# Fitting a nanobody to a thermostable hemolysin

How does a protein grip a surface crowded with arginines? Their side chains are charged, flexible and comfortable in water, so a partner has to repay the cost of burying them. That was the problem posed by this site on the thermostable hemolysin from Alcaligenaceae, where arginine-bearing helices lay beside a loop containing proline and glycine.

The target sequence: MPHTKLLALPPGLSVASPSSTSVASLHVHAPDDPMRARIESYIRQRYQQRFGASVHEWLPTLVSVQRDGEIMAAAGYRGAADPLFLERYLAAPIEKYLLDEGAPVARGRIVEAGQFAAIRPGAGRLLVPLLARHLHQQGFEWAVSTLTRELHQRFMRMGLAHQPLCVATADHLSEQERADWGTYYAHGPQVFAGRLHAILARFPEHAA

The starting nanobody: EVQLVESGGGLVQAGGSLRLSCVASGIDIKDDELIWYRQPPGNERDWVAMIEDDFTNYADSVKGRFTVSRDNAKNTLYLQMNSLEPEDTATYYCVDSDREIWGQGTLVTVSS

Predicted structure:
Amino acid sequence: MPHTKLLALPPGLSVASPSSTSVASLHVHAPDDPMRARIESYIRQRYQQRFGASVHEWLPTLVSVQRDGEIMAAAGYRGAADPLFLERYLAAPIEKYLLDEGAPVARGRIVEAGQFAAIRPGAGRLLVPLLARHLHQQGFEWAVSTLTRELHQRFMRMGLAHQPLCVATADHLSEQERADWGTYYAHGPQVFAGRLHAILARFPEHAA
Amino acid sequence: EVQLVESGGGLVQAGGSLRLSCVASGIDIKDDELIWYRQPPGNERDWVAMIEDDFTNYADSVKGRFTVSRDNAKNTLYLQMNSLEPEDTATYYCVDSDREIWGQGTLVTVSS
């Protein structure tokens, strides 16, 4: 079970850790993790607050950023060895959109990240590098995500290299699925791709 | 050049009020997550108030006394501090959290 691996930042000057010398760390939550339900509730509450959305289907691996037992942020991911949720927005499988120096990328090196939630002020700045390092250590090279306009703008402000692939419309969803998403699609979601190595280069303190 | 510059600090009697300003230049702070932090003398820095879009939040110690706001036309973040207590004595910083840009800080001293 890989959910016990901790990725720690030194205490420091980061906006995401300004109130304490304790270290924020990443925790991994597979579906059978005893803490899994708490992380699901954290994400569900945020999606309900932001979109009026009801999250029923979970990404198989969830992660949380914790400090002193407090959940500061959470997200989920799925390797592209399985079909990705966001592939329903694409005209072709995800690997057709991603080329490494003109060569196809193996699906085993592609990961979908999503279900992002951060309640603590500044915690998104902690989540991104910790998650990116974890995914890179798992052997992934490309992260793909469906990002609302707001979350895309946050990634732009953080200086994250990522490129748009398509608009994510509700046309591909059943009426039941569309109803479950509340106002989510009014937030202009798009599918984006980024190289994990390039993301980590933006946060050099996490590259070692 | 990107800068956040705080002003409005000073000496004030307990029970008094101050309004801090943070003027941004070189970036548009519209829609950014903006945070006020404070660092009491000899103590660690801690967050005080945040604003993102229309969403605001406050540390428990200042809730009901402090109000954060933003004027997009002036590219300026504000902190209205009422009912000040000696424990509010600190250097106050404005921060654009995603960009990781800090102001230089403004000192607030609350005398008993």

Residues are numbered sequentially along each chain, not by an antibody scheme. Every structure and outcome here was predicted by computation, and none was checked in the laboratory.

## Round 1: Glu100Asp

In the binder's CDR3, Glu100 lay against target Arg125 and formed a salt bridge with it. Shortening it by one carbon gave a better predicted binder, and the mutation was carried forward.

Asp100 kept both interactions, while the pose shifted and the framework lost contacts with target Val15 and Pro18. A less flexible acid may have held the bridge at lower cost, but the contacts alone did not explain the gain.

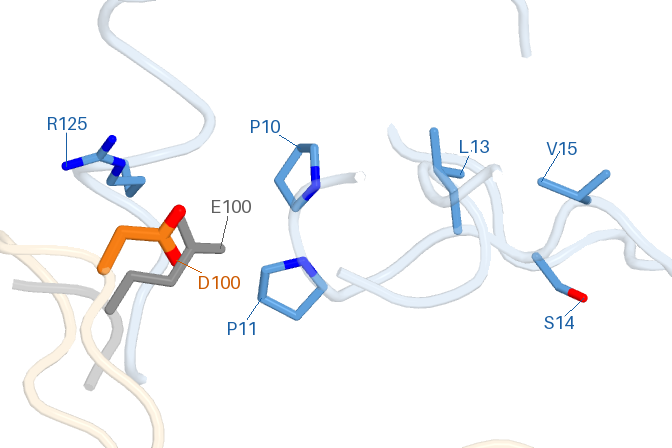
Glu100Asp near target Arg125 and Val15, with the old side chain gray, the new one orange and target residues blue. Here and below, any dashes link polar atoms that lie close in one sampled model; the discussion ignores those that don't recur across predictions.

## Round 2: Glu33Trp

Glu33 in CDR1 touched target Pro121, hydrogen-bonded to the backbone of Gly122 and paired with Arg154. The tryptophan variant was a far poorer predicted binder than the best design so far.

It could not be placed reliably on the target. Presumably a bulky, neutral ring could not replace an acid that linked loop and helix.

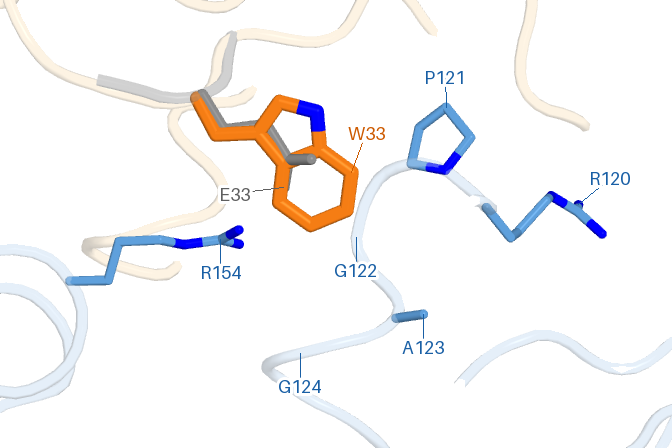
Glu33Trp laid onto the earlier design's pose, beside target Pro121, Gly122 and Arg154.

## Round 3: Arg99Asp

Arg99 in CDR3 rested against target Arg157, two positive charges side by side. Reversing the binder's charge produced a much poorer predicted binder.

The nanobody adopted a different pose, in which Asp99 had no lasting contact with the target. Arginines can stack despite their charge, and that contact may have outweighed the repulsion.

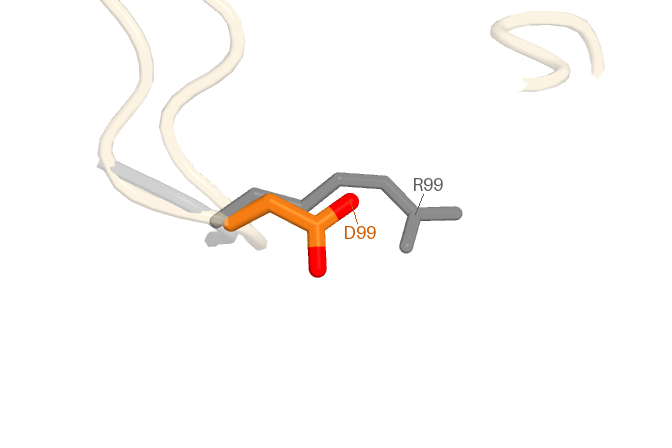
Arg99Asp, with the old binder laid onto the new pose and no target residue near enough to draw.

## Round 4: Ile35Ser

Ile35 in CDR1 sat against the ring of target Pro121. With serine there, the design was a far poorer predicted binder.

No dependable pose emerged. A small, polar side chain probably left the proline without enough nonpolar cover.

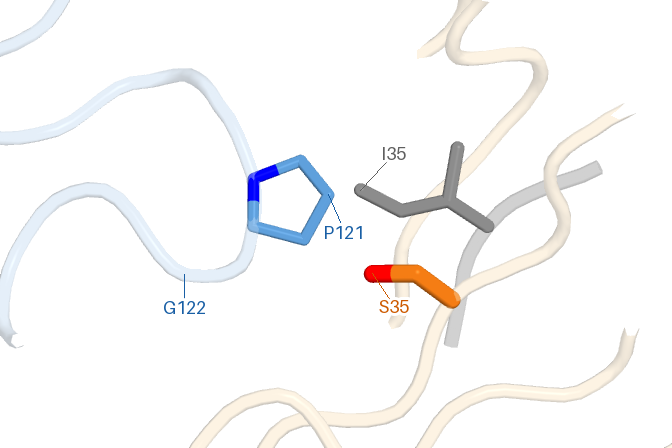
Ile35Ser beside target Pro121 and Gly122.

## Round 5: Asp32Asn

Asp32 in CDR1 pressed against target Arg157 and made a salt bridge to it. Asparagine, similar in shape but neutral, made for a poorer predicted binder.

Asn32 only grazed the arginine, suggesting that charge was part of what held this contact. Binder Glu52 picked up a bridge to that arginine, while binder Glu33 lost its hydrogen bond to target Gly122.

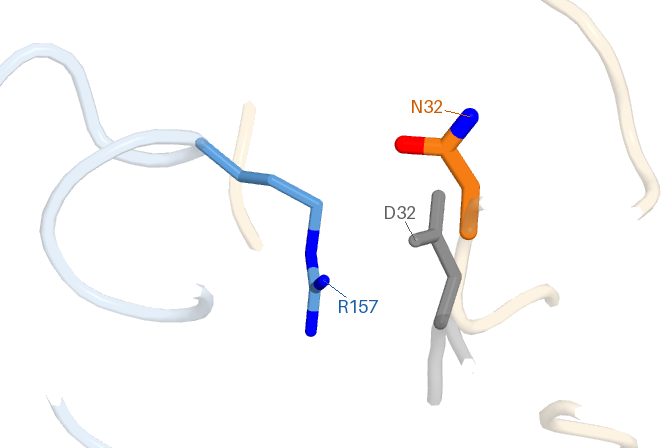
Asp32Asn next to target Arg157.

## Round 6: Ser97Gly

Ser97 in CDR3 made only glancing contact with target Gly122 and Arg125. Removing its side chain left a much poorer predicted binder.

Gly97 still brushed target Arg125, but the pose moved and binder Asp100 lost its salt bridge, although new polar contacts formed elsewhere. Glycine allows the backbone more freedom, so it may have loosened CDR3.

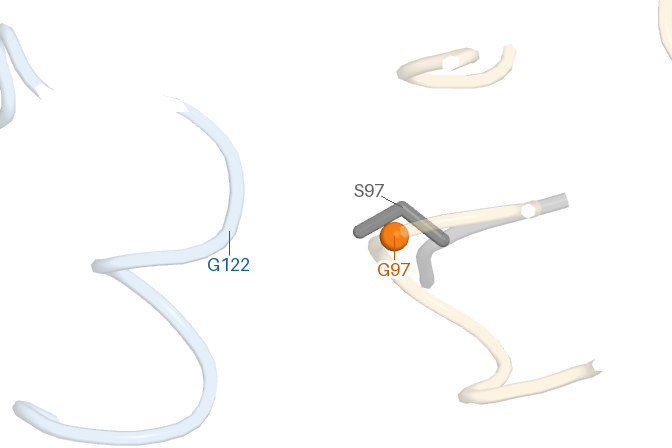
Ser97Gly near target Gly122.

## Round 7: Asp32Glu

This mutation kept the charge with which binder Asp32 met target Arg157 and added one carbon. The result was a poorer predicted binder.

Glu32 retained the salt bridge but not the close packing. Binder Asp31 and Glu52 gained contacts with the same arginine, and binder Glu33 again lost its hydrogen bond. Length apparently mattered as well as charge.

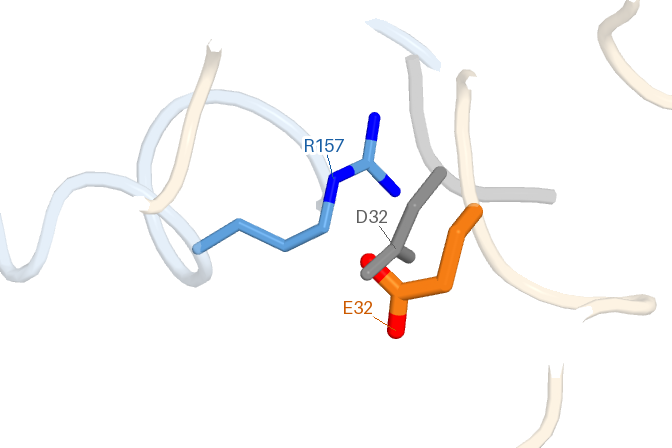
Asp32Glu next to target Arg157.

## Round 8: Asp100Ile

Binder Asp100 both touched target Arg125 and paired with its charge. A nonpolar isoleucine in its place yielded a far poorer predicted binder.

Ile100 still leaned on the arginine but could form no salt bridge, which was the likely cost. The pose also shifted, and binder Asp98 lost its packing against target Arg157. New polar contacts from binder Asp31 and Glu52 did not compensate.

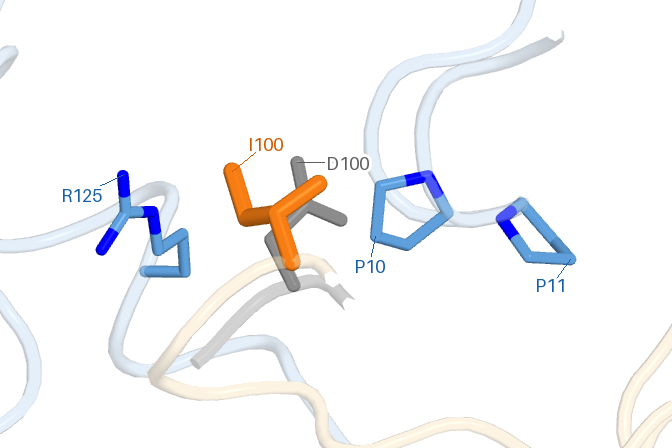
Asp100Ile with target Pro10, Pro11 and Arg125.

## Round 9: Glu52Pro

In CDR2, Glu52 formed a salt bridge with target Arg154. Compared with the best design so far, the proline variant was a much poorer predicted binder.

Pro52 found no consistent partner, and in the shifted pose binder Asp32 no longer nestled against target Arg157. The lost charge, proline's constraint on the backbone, or both could have been responsible.

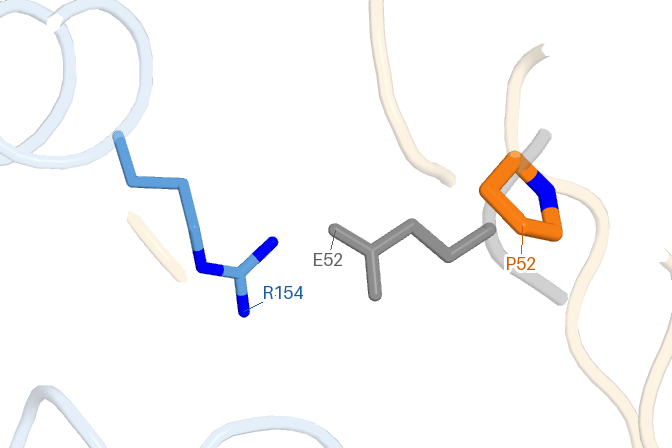
Glu52Pro near target Arg154.

## Round 10: Asp32Gln

Glutamine changed both the length and the charge of binder Asp32, the partner of target Arg157. This design was a far poorer predicted binder.

Gln32 made a hydrogen bond in place of the salt bridge, and binder Asp100 lost its bridge to target Arg125. The penalties seen separately with asparagine and glutamate seemed to add up.

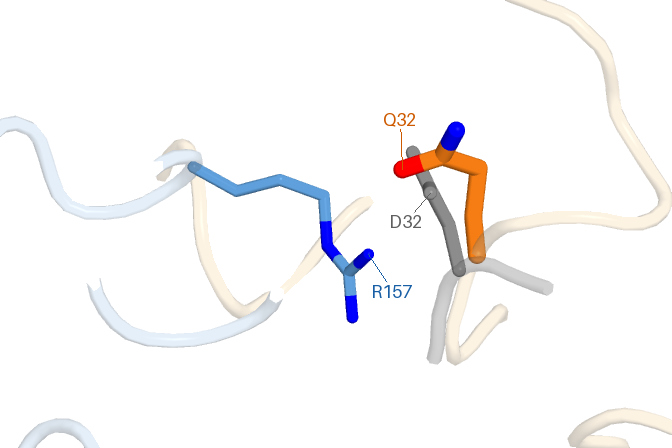
Asp32Gln next to target Arg157.

## Round 11: Asp32Tyr

Here an aromatic ring replaced the binder's short acid facing target Arg157. A much poorer predicted binder resulted.

Its placement was too uncertain to read contacts from. Tyrosine can stack with arginine, but all four substitutions pointed to a need for something both small and negative.

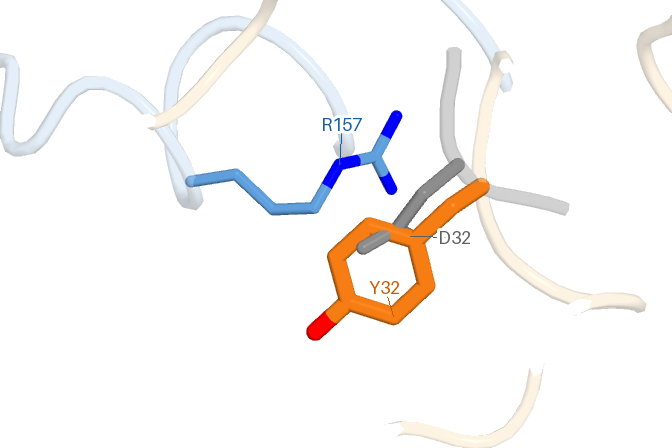
Asp32Tyr next to target Arg157.

## Round 12: Asn57Gln

Asn57 in CDR2 scarcely reached target Ile119. Lengthening the amide by one carbon made a better predicted binder, which became the best design so far, with Asp100 retained.

The pose shifted, and Gln57 hydrogen-bonded to the backbone of target Ile119 and lay against Pro121. The extra reach probably turned a marginal contact into a useful one.

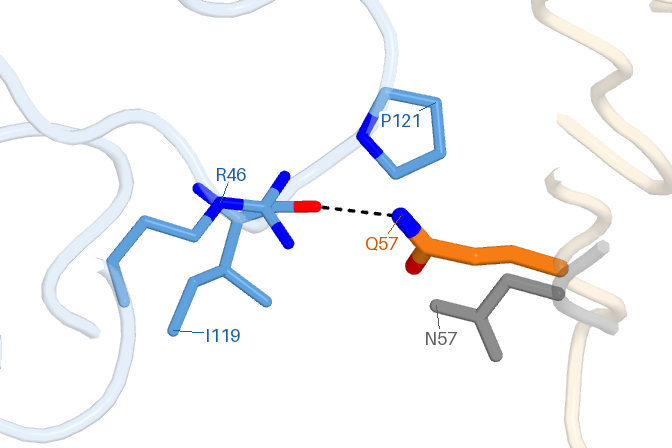
Asn57Gln with target Arg46, Ile119 and Pro121.

## Round 13: Ile35Val

Valine trimmed one carbon from binder Ile35, which touched target Pro121. The trimmed design was a poorer predicted binder.

Val35 still met the proline, but the pose moved and binder Gln57 lost its own contact with that ring. Together with the larger loss from serine, this suggested that both nonpolar character and size counted here.

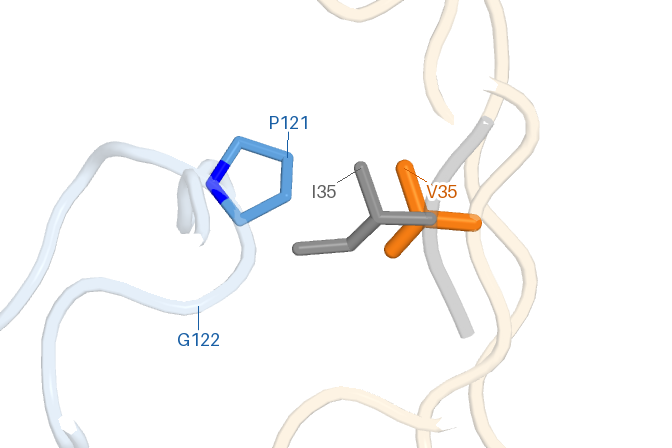
Ile35Val beside target Pro121 and Gly122.

## Round 14: Asp98Arg

Asp98 in CDR3 bridged target Arg154 and Arg157, lay against both and against Met158, and made a backbone hydrogen bond to Arg125. Arginine at this position gave a far poorer predicted binder.

No trustworthy pose was found. Most likely, a long, positive side chain could not be accommodated where an acid had balanced two arginines.

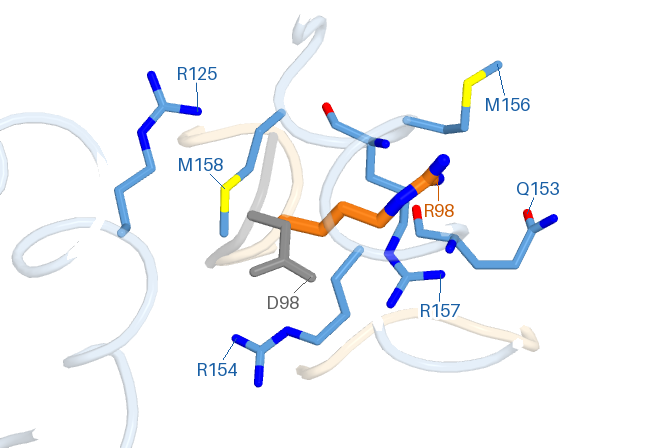
Asp98Arg laid onto the earlier design's pose, among target Arg125, Arg154, Arg157 and Met158.

## Round 15: Met50Trp

Met50 in CDR2 was another of the side chains around target Pro121. With the larger tryptophan, the nanobody was a poorer predicted binder.

Trp50 kept the proline contact, but the pose shifted. Binder Asp46 and Trp47 lost their hold on target Arg120, and binder Asp98 lost its packing against target Arg157. The rigid ring may have displaced an interface that flexible methionine could adapt to.

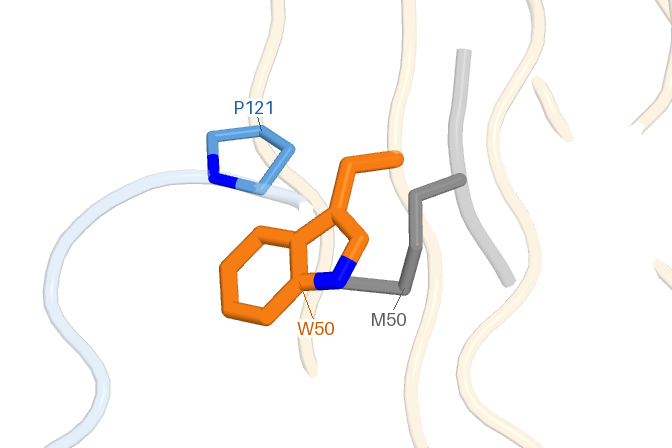
Met50Trp beside target Pro121.

## What this target wanted

The best design overall was Asn57Gln + Glu100Asp, a better predicted binder than the starting nanobody, with a confidently modelled interface.

Its sequence: EVQLVESGGGLVQAGGSLRLSCVASGIDIKDDELIWYRQPPGNERDWVAMIEDDFTQYADSVKGRFTVSRDNAKNTLYLQMNSLEPEDTATYYCVDSDRDIWGQGTLVTVSS

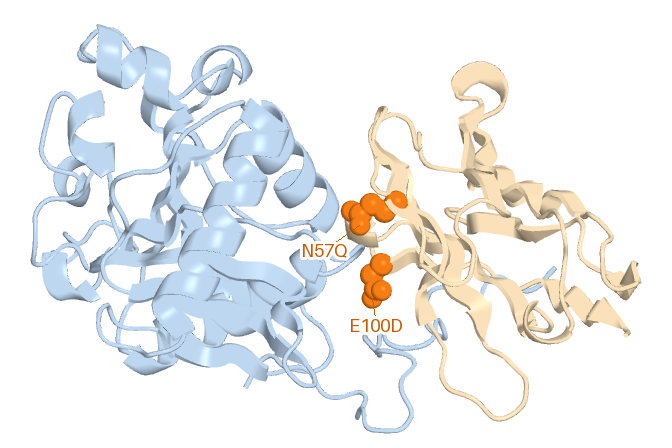
The final complex, with the target pale blue, the binder pale orange and the side chains changed by Asn57Gln + Glu100Asp as orange spheres.

The predictions favored acids facing the target's helical arginines: binder Asp32 at Arg157, Glu33 at Arg154, Asp98 at both, and Asp100 at Arg125. At binder positions 32 and 100, aspartate did better than glutamate. Around target Pro121, they favored a fitted nonpolar surface made of binder Ile35, Trp47 and Met50, with Gln57 long enough to reach the loop's backbone.

They argued against neutralizing or reversing those acids, shrinking binder position 35, or putting large rings at 32, 33 or 50. Glycine at 97 and proline at 52 also fared badly. Charge matching alone was an incomplete guide, since the predictions strongly preferred binder Arg99 to aspartate, even beside a target arginine.